User: Which surface does my antibody Fv cover on IL1825, a YcgL domain-containing protein from Idiomarina loihiensis?

Target: MLCDVYRSSKKADTYLYLPHGNEFTDVPDVLLGQFGRAEKVLTINLANREQLARLTVEKLQQHLHNDGFYLQLPPKREELQVNVNK

Starting design: VH: EVQLVQSGAEVKKPGASVKVSCKASGYDITNSFMHWVRQAPGQGLEWIGGILPVIGFRVYRRKFQGRVTMTADTSTSTVYMELSSLRSEDTAVYYCARLGYTGRYAVWGQGTLVTVSS VL: DVQVTQSPSSLSASVGDRVTITCRSSQSVYYSNGKYSLSWYLHKPGKAPQLLIYEISKRASGVPDRFSGSGSGTDFTLTISSLQPEDFATYYCMQRYGSRLTFGQGTKVEIK

The predicted pose of the binder on its target:
Amino acid sequence: MLCDVYRSSKKADTYLYLPHGNEFTDVPDVLLGQFGRAEKVLTINLANREQLARLTVEKLQQHLHNDGFYLQLPPKREELQVNVNK
Amino acid sequence: EVQLVQSGAEVKKPGASVKVSCKASGYDITNSFMHWVRQAPGQGLEWIGGILPVIGFRVYRRKFQGRVTMTADTSTSTVYMELSSLRSEDTAVYYCARLGYTGRYAVWGQGTLVTVSS
Amino acid sequence: DVQVTQSPSSLSASVGDRVTITCRSSQSVYYSNGKYSLSWYLHKPGKAPQLLIYEISKRASGVPDRFSGSGSGTDFTLTISSLQPEDFATYYCMQRYGSRLTFGQGTKVEIK
């Protein structure tokens, strides 16, 4: 399965994942309004991977299969901590 | 296969509130547009409102505005609908549903009977 | 608010009959950019609604070919080409306008 990745023009570090060749028709208008202009930045072949930077390929496929898209927000402050706790 | 499992039947008195839960089995609802629909006895399906958790968006049918609150707990993949100031006319089966924006990805819960009686 | 009206409210039919149900919206649902959708649902007592048709004419996964949808503007049709015993149910059209949904009042298909 191929997956297209788009970067938000309005929100930093915010990405929208769609099945390759899919239109934005499955993406709610209110979400697209907050996302702004979508700039395609990558196409990923999911067939040869098990892990992406922030989620498994299996979880991404669940979102794409069940919702038709996946919106990745910036990491929360806790996820970015770089102290002795990890 | 995604399943939506709702909380059990409720019996309430007029003026009370009811909170119905809807849990997605093995599925993260953060990016799902989740809706609530009811059917009163002898009536058709009636949309109540919806929630899109990832952006905190809520929309309610105007008839229910002021009486309904929809919330989500994404850590447990559960959405909630709370209806206050109950009346006998609120007796209905309440359904949660994941409805994709085009309708393509529809999944419905089993329904929750809420009975409002004196 | 968008209003959606179905016709007829009920009908009686036999197995094998061709059944046609219409749905009329108070506002146009046709769009060139994919913003509005019209869906058809089947609902039986004691069961959750089942999606039949989305985006006016697209069959949902696992829905038999005997179900078809058509229409444009404000007028839409669900057709069952050869009614089967499991098709006796109440049918609803559902219009999406923005983030808001509206169901038609329903059409009950009964065995003759």
């Amino acid at each position: 399965m191929l997956c297209d990745v788009y970067r938000s023009s309005k929100k930093a570090d915010t990405y929208l994942y769609l099945p390759h060749g899919n239109e934005f028709t499955d993406v709610p208008d209110v979400l697209l309004g907050q996302f702004g202009r979508a700039e395609k930045v990558l196409t990923i072949n999911l067939a040869n991977r098990e892990q992406l930077a922030r989620l498994t390929v299996e979880k991404l496929q669940q979102h794409l299969h069940n919702d038709g898209f996946y919106l990745q927000l910036p990491p929360k402050r806790e996820e970015l901590q770089v102290n002795v706790n990890k | 296969e995604v399943q939506l499992v709702q909380s059990g039947a409720e019996v309430k008195k007029p003026g009370a509130s009811v909170k119905v839960s809807c849990k997605a089995s093995g599925y993260d609802i953060t990016n799902s547009f989740m809706h609530w629909v009811r059917q009163a006895p002898g009536q058709g399906l009636e949309w109540i409102g919806g929630i899109l958790p990832v952006i905190g968006f809520r929309v309610y049918r105007r008839k229910f505005q002021g009486r309904v609150t929809m919330t989500a707990d994404t850590s447990t993949s559960t959405v909630y609908m709370e209806l206050s100031s109950l009346r006998s006319e609120d007796t209905a089966v309440y359904y949660c549903a994941r409805l994709g924006y085009t309708g393509r990805y529809a999944v419905w819960g089993q329904g929750t009977l809420v009975t409002v009686s004196s | 608010d968008v209003q959606v009206t179905q016709s007829p409210s009920s009908l009686s039919a036999s197995v094998g009959d061709r059944v046609t149900i219409t749905c009329r919206s108070s506002q146009s649902v046709y769009y060139s950019n994919g913003k509005y959708s019209l869906s058809w649902y089947l609902h039986k007592p004691g069961k959750a609604p089942q999606l039949l048709i989305y985006e006016i004419s697209k069959r949902a996964s696992g829905v038999p070919d005997r179900f078809s949808g058509s229409g444009s503007g404000t007028d839409f049709t669900l057709t069952i080409s050869s009614l089967q015993p499991e098709d006796f149910a109440t049918y609803y059209c559902m219009q999406r306008y923005g983030s808001r949904l509206t169901f038609g009042q329903g059409t009950k298909v009964e065995i003759k």

Expert: It covers an acidic loop, the partly hydrophobic helix that follows, the polar end of another helix and a neighboring strand. The structures and binding effects described here are computed, not measured, and may be mistaken.

Numbering is sequential along each chain. Antibody residues are marked VH or VL, and unmarked residues belong to the target. Each variant is built on and compared with the baseline, the best design so far.

User: What does VH T102→S + VL S37→Y do?

Expert: VH T102 rests against T25 and hydrogen-bonds to D26, while VL S37 has no lasting contact. Predicted binding is essentially unchanged, so the baseline stays. In a shifted pose, the new serine keeps the D26 bond but loses the packing, and the tyrosine only grazes T25.

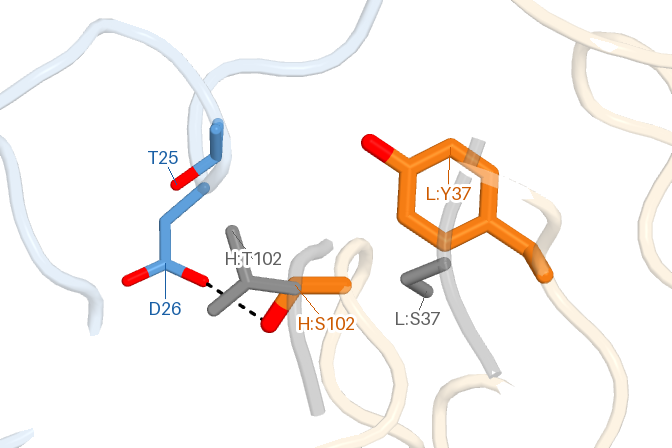
VH T102→S + VL S37→Y near target T25 and D26, with old side chains gray, new ones orange and target residues blue. Only one of the repeated predictions is pictured each time, with dashes for its possible hydrogen bonds; the discussion ignores those that don't recur across predictions.

User: And VH F57→Y + VL R100→L?

Expert: VH F57 lies against V30, and VL R100 makes no stable contact. The predicted effect is positive, and both changes enter the baseline. The tyrosine still meets V30, and the leucine stays off the target. The pose shifts, giving the first VH loop hydrogen bonds to Q62, H63 and Y70, but the changed residues' own contacts do not explain the gain.

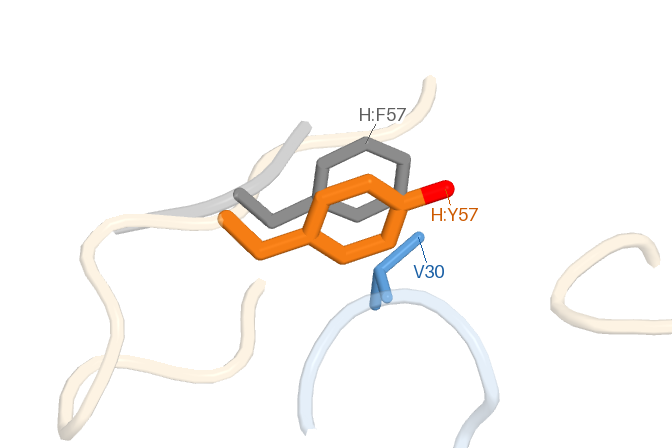
VH F57→Y beside target V30.

User: What about VH G100→R + VH Y101→K?

Expert: The glycine brushes N66 and D67, and the tyrosine sits against D26 and P28. Predicted binding is improved, making this the baseline. The arginine forms a salt bridge with D26, bonds to the H65 backbone and contacts N66 and D67. The lysine pairs with D29 and bonds to the V27 backbone. Matching positive charges to the acidic loop probably helps, though the two contributions cannot be separated.

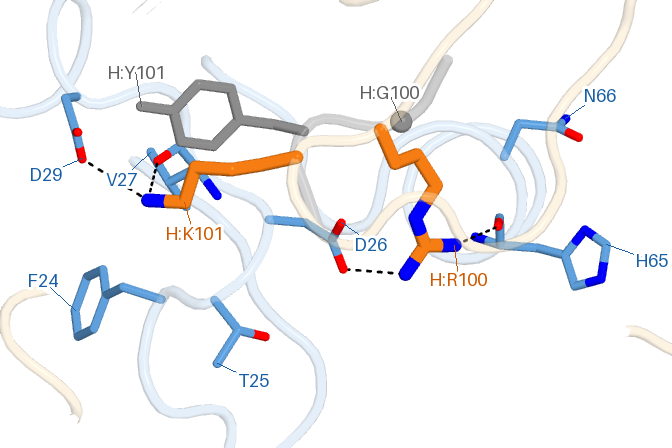
VH G100→R + VH Y101→K near target D26, D29 and H65, with the old binder laid onto the new pose.

User: How does VL K35→R + VL S37→Y + VL Y97→S fare?

Expert: Of these, only VL K35 consistently touches the target, at T25. The variant is predicted to strengthen binding slightly, and all three changes carry forward. The arginine keeps that contact, the new tyrosine hydrogen-bonds to the T25 backbone, and the new serine stays clear. VL Y31 also settles against D29. A fuller VL grip on the acidic loop may account for the small gain.

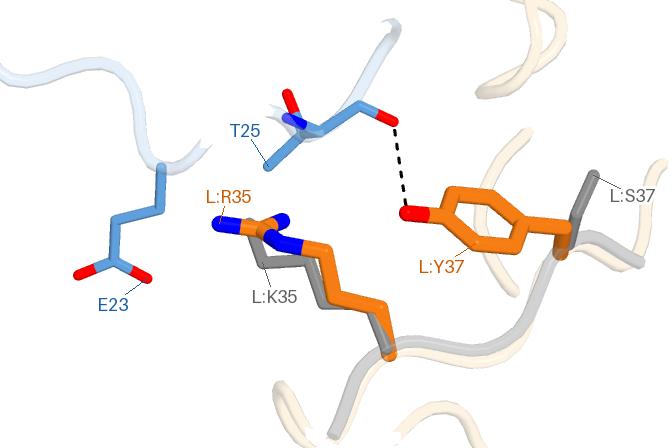
VL K35→R + VL S37→Y near target E23 and T25.

User: What happens with VH N31→Q + VH L52→F + VL R35→K?

Expert: VH N31 contacts F69 and Y70 and bonds to the L71 backbone. VH L52 covers P28 and L31, and VL R35 meets T25. Predicted binding is about unchanged, and the baseline holds. Glutamine preserves the backbone bond and phenylalanine adds F69, while lysine loses T25, so gains and losses may cancel.

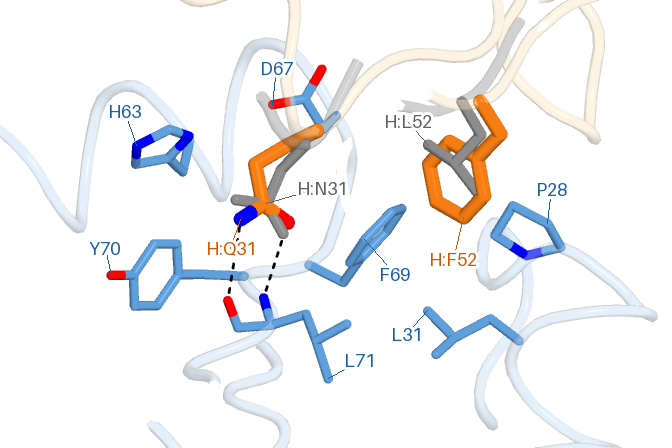
VH N31→Q + VH L52→F among target P28, L31, F69 and L71.

User: And VH F33→I + VH R100→P + VH K101→Y?

Expert: VH F33 leans on P28, while VH R100 and VH K101 pair with D26 and D29. The predicted effect is strongly negative, so the variant is dropped. The pose moves, with isoleucine against D67 and F69, proline skimming H65 and N66, and tyrosine bonding to D26. These contacts apparently cannot replace the salt bridges.

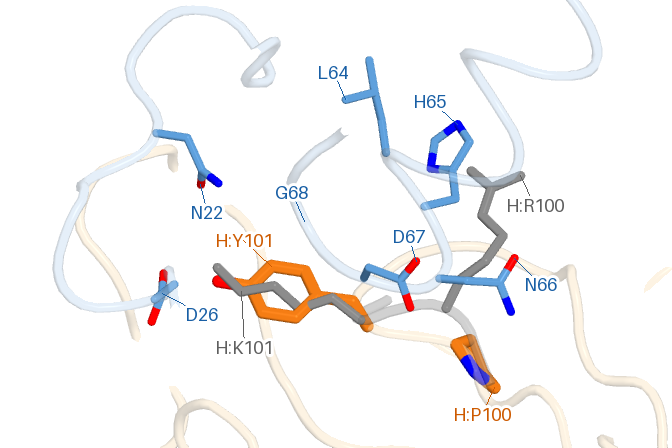
VH R100→P + VH K101→Y near target D26, H65 and N66, with the old binder laid onto the new pose.

User: What of VH R100→I + VH Y105→S + VL R35→K?

Expert: VH R100 links D26 to the H65 backbone, VH Y105 lies against H65, and VL R35 touches T25. Predicted binding is greatly reduced, and the baseline stays. Isoleucine reaches D26 but cannot pair with its charge, and the other two residues lose contact. The missing arginine link is a plausible cause, though it is not isolated.

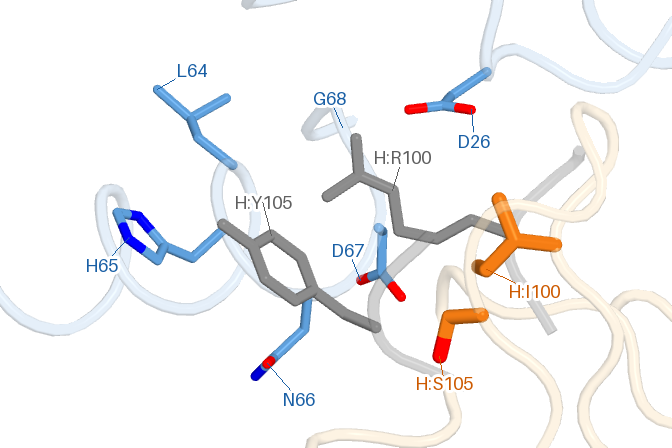
VH R100→I + VH Y105→S near target D26 and H65.

User: How about VH R100→G + VL Y37→S?

Expert: The arginine bridges to D26, and the tyrosine bonds to the T25 backbone. Restoring these starting residues is expected to reduce affinity sharply, so neither is kept. The pose shifts, glycine only grazes H65 and N66, and serine loses T25. The antibody probably suffers from releasing the acidic loop at both places.

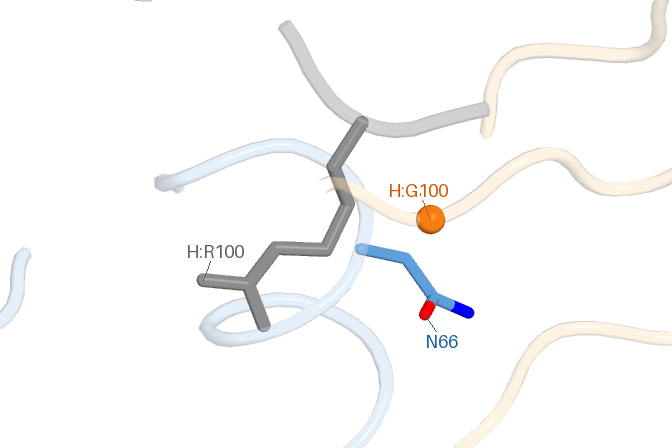
VH R100→G beside target N66, with the old binder laid onto the new pose.

User: What does VH K101→H + VL S99→Y do?

Expert: The lysine engages D26, V27 and D29, while the serine scarcely reaches V30. This pair is predicted to weaken binding greatly and is set aside. Histidine retains only the D26 contact. Tyrosine spreads over P28, D29 and V30 and bonds to the backbone there, which seemingly does not make up for the lost D29 salt bridge.

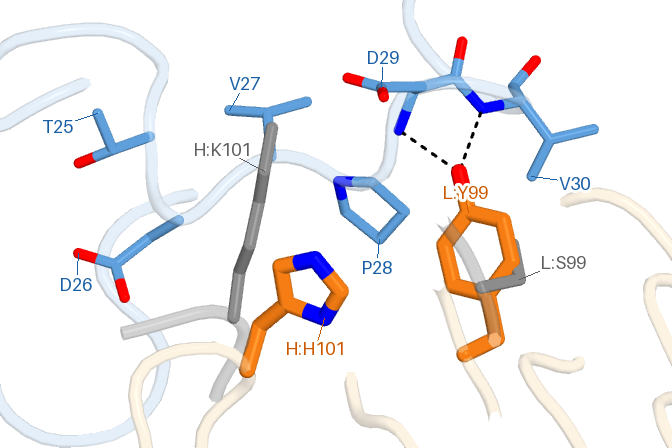
VH K101→H + VL S99→Y along target T25 to V30.

User: And VH N31→I + VH R98→A?

Expert: VH N31 hydrogen-bonds to the L71 backbone, and VH R98 to both the side chain and backbone of N66. The predicted effect is negative, leaving the baseline in place. Isoleucine nestles among H63, D67, F69 and Y70, and alanine loses contact. Neither side chain can form hydrogen bonds, which likely explains the cost.

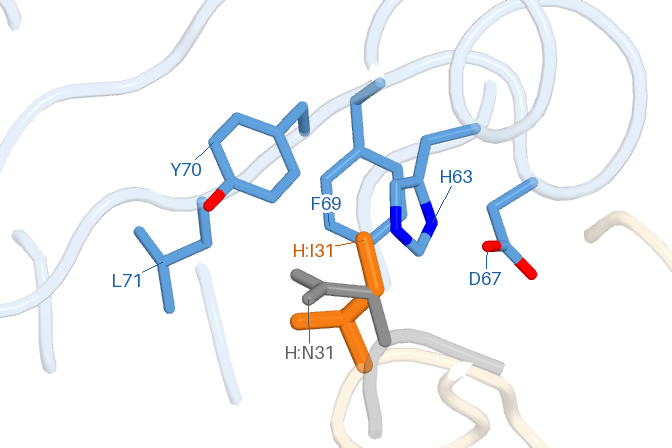
VH N31→I among target H63, D67, F69, Y70 and L71.

User: What about VH V54→Y + VH I55→T + VL N33→R?

Expert: VH V54 meets L71 and L73, VH I55 covers V30, L31 and Q34, and VL N33 has no regular partner. Predicted binding is much reduced, so these changes are discarded. Tyrosine adds a bond to K11 and arginine a salt bridge to D29, but threonine keeps only Q34. Losing hydrophobic contact with V30 and L31 may outweigh those additions.

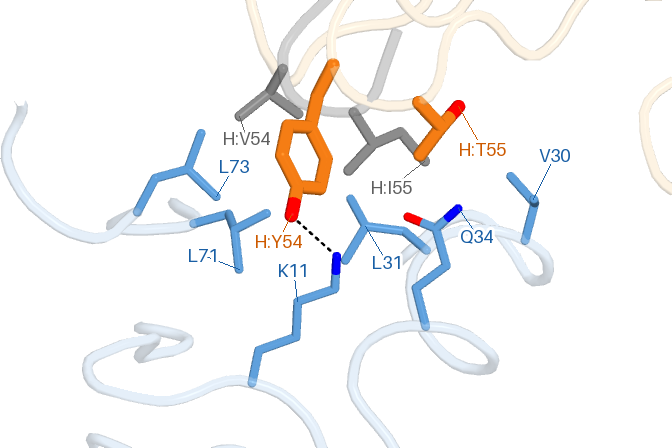
VH V54→Y + VH I55→T near target K11, V30, L31, Q34 and L71.

User: How does VH R100→G + VH K101→Y fare?

Expert: These residues form the salt bridges to D26 and D29. The predicted effect is strongly negative, and the baseline holds. In a shifted pose, glycine brushes N66, while tyrosine bonds to N22 and lies against D26, D67 and G68. This reverses the earlier paired change and supports the inference that the charges matter.

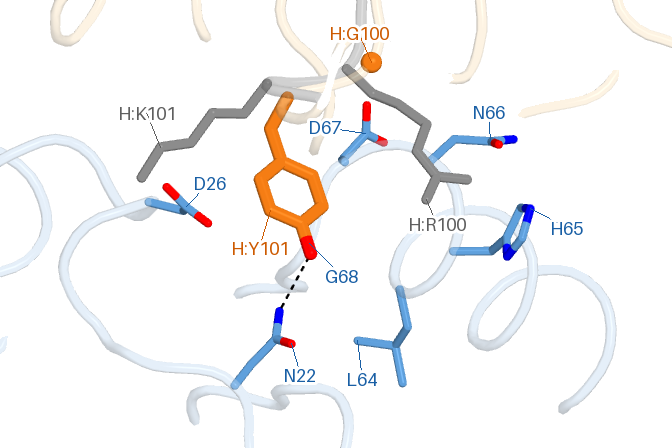
VH R100→G + VH K101→Y near target N22, D26 and N66, with the old binder laid onto the new pose.

User: What happens with VH T102→S + VH Y105→N + VH A106→P?

Expert: The threonine contacts T25 and bonds to D26, the tyrosine meets H65, and the alanine has no lasting contact. Predicted binding is roughly unchanged, so the baseline remains. Serine keeps the D26 bonds, asparagine skims H65, and proline stays clear. The hydroxyl seems sufficient at VH 102, and the ring at VH 105 looks dispensable.

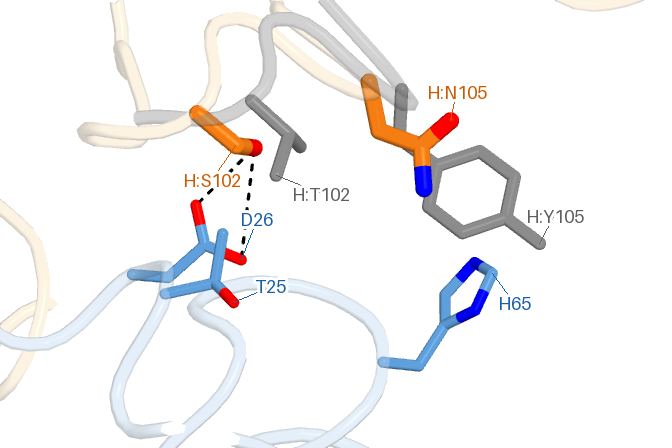
VH T102→S + VH Y105→N near target T25, D26 and H65.

User: And VH R100→N + VH T102→H?

Expert: Both old residues hold D26, with the arginine also reaching H65 to D67 and the threonine T25. The variant is expected to reduce affinity greatly and is not kept. Histidine still bonds to D26, but asparagine engages only N66. A short, neutral side chain apparently cannot span loop and helix as arginine does.

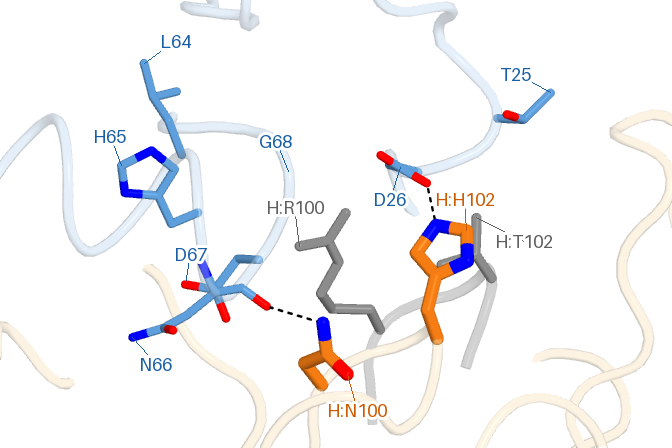
VH R100→N + VH T102→H near target T25, D26 and N66.

User: What of VH N31→Q + VH R100→P + VL R35→K?

Expert: The old residues engage the L71 backbone, D26 and T25, respectively. Predicted binding is reduced, and the baseline stays. Glutamine keeps the L71 bond, lysine grazes T25, and proline has no stable contact. Proline is the likeliest cause, since the other two changes also appear in an earlier neutral variant.

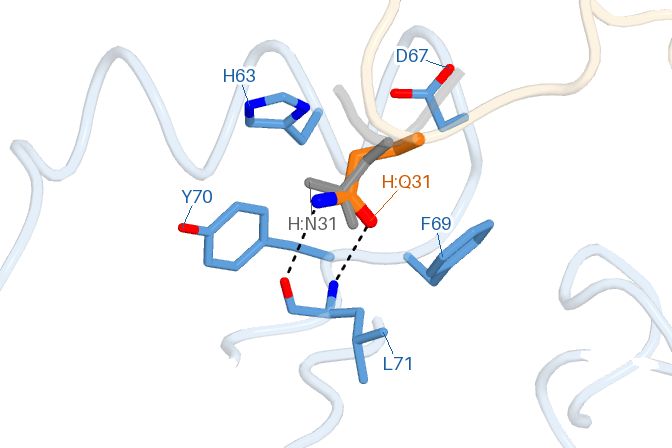
VH N31→Q among target H63, D67, F69, Y70 and L71.

User: How about VL R35→K + VL G98→D?

Expert: The arginine rests on T25, and the glycine just reaches D29. Predicted binding is effectively unchanged, so neither change carries forward. Lysine keeps T25. Aspartate bonds to the D29 backbone but brings like charges together, and the repulsion may offset the bond.

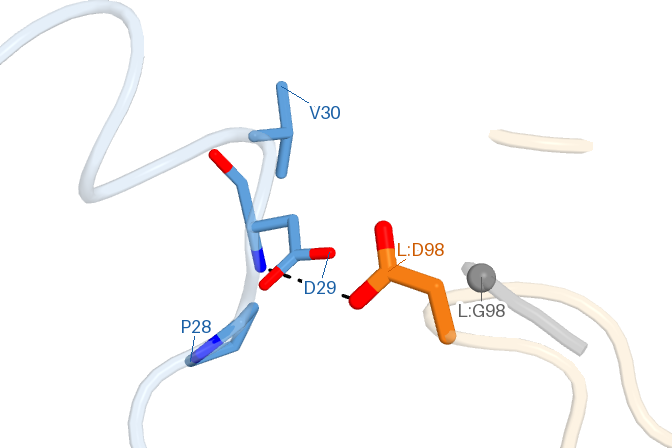
VL G98→D beside target P28, D29 and V30.

User: What does VH R100→P + VH K101→Y + VH T102→V do?

Expert: All three old residues grip D26, and the lysine also pairs with D29. This variant is predicted to weaken binding severely and is dropped. The pose shifts, proline brushes N66, tyrosine bonds to the D26 backbone, and valine moves to H65. Removing both charges and the threonine hydroxyl probably leaves a poor match for the acidic loop.

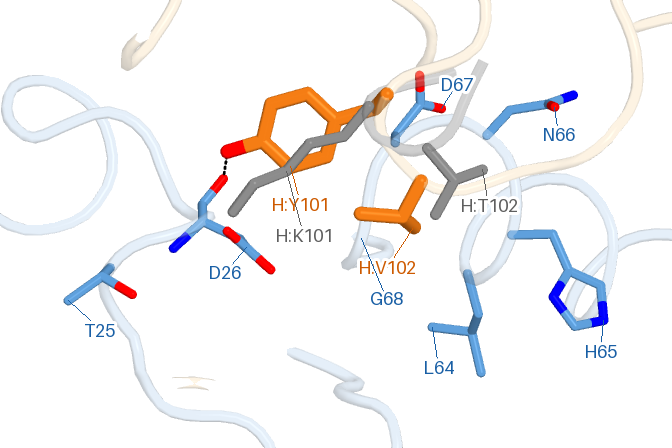
VH K101→Y + VH T102→V near target D26, H65 and N66, with the old binder laid onto the new pose.

User: And VH Y27→R + VH Y105→R?

Expert: VH Y27 contacts Q62 and N66 and bonds to H63 and D67, while VH Y105 touches H65. Predicted binding is about unchanged, and the baseline holds. VH R27 forms a salt bridge with D67 but gives up Q62 and H63, and VH R105 bonds to the H65 backbone. Extra positive charge here seems merely to exchange contacts.

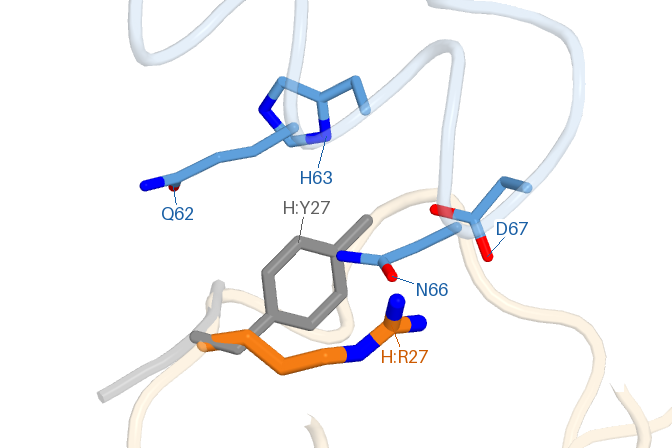
VH Y27→R near target Q62, H63, N66 and D67.

User: Which design is best overall?

Expert: It carries VH F57→Y + VH G100→R + VH Y101→K + VL K35→R + VL S37→Y + VL Y97→S + VL R100→L. Predicted binding is greatly improved over the start, and the interface is modelled with confidence.

Final design: VH: EVQLVQSGAEVKKPGASVKVSCKASGYDITNSFMHWVRQAPGQGLEWIGGILPVIGYRVYRRKFQGRVTMTADTSTSTVYMELSSLRSEDTAVYYCARLRKTGRYAVWGQGTLVTVSS VL: DVQVTQSPSSLSASVGDRVTITCRSSQSVYYSNGRYYLSWYLHKPGKAPQLLIYEISKRASGVPDRFSGSGSGTDFTLTISSLQPEDFATYYCMQRSGSLLTFGQGTKVEIK

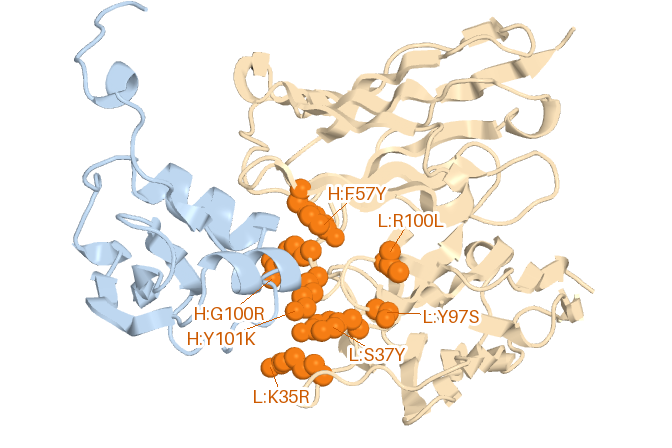
The final complex, with the target pale blue, the binder pale orange and side chains that differ from the start as orange spheres.

User: What does this target want from a binder?

Expert: The predictions chiefly favor long, positive side chains facing the acidic loop: arginine at VH 100, spanning D26 and the H65 backbone, and lysine at VH 101, pairing with D29. Every variant that removes either is predicted to weaken binding, although each includes other changes. A small hydroxyl side chain at VH 102 suits D26, and tyrosine at VL 37 may add a little at T25.

Elsewhere, they favor an amide at VH 31 for the L71 backbone, arginine at VH 98 for N66, and hydrophobic side chains at VH 52 and VH 55 over P28, V30 and L31. VH 105 appears tolerant.

They argue against neutral replacements at VH 100 and VH 101, a small polar residue at VH 55, and removing the hydrogen bonds at VH 31 and VH 98 together. In these variants, new contacts elsewhere do not compensate for such losses.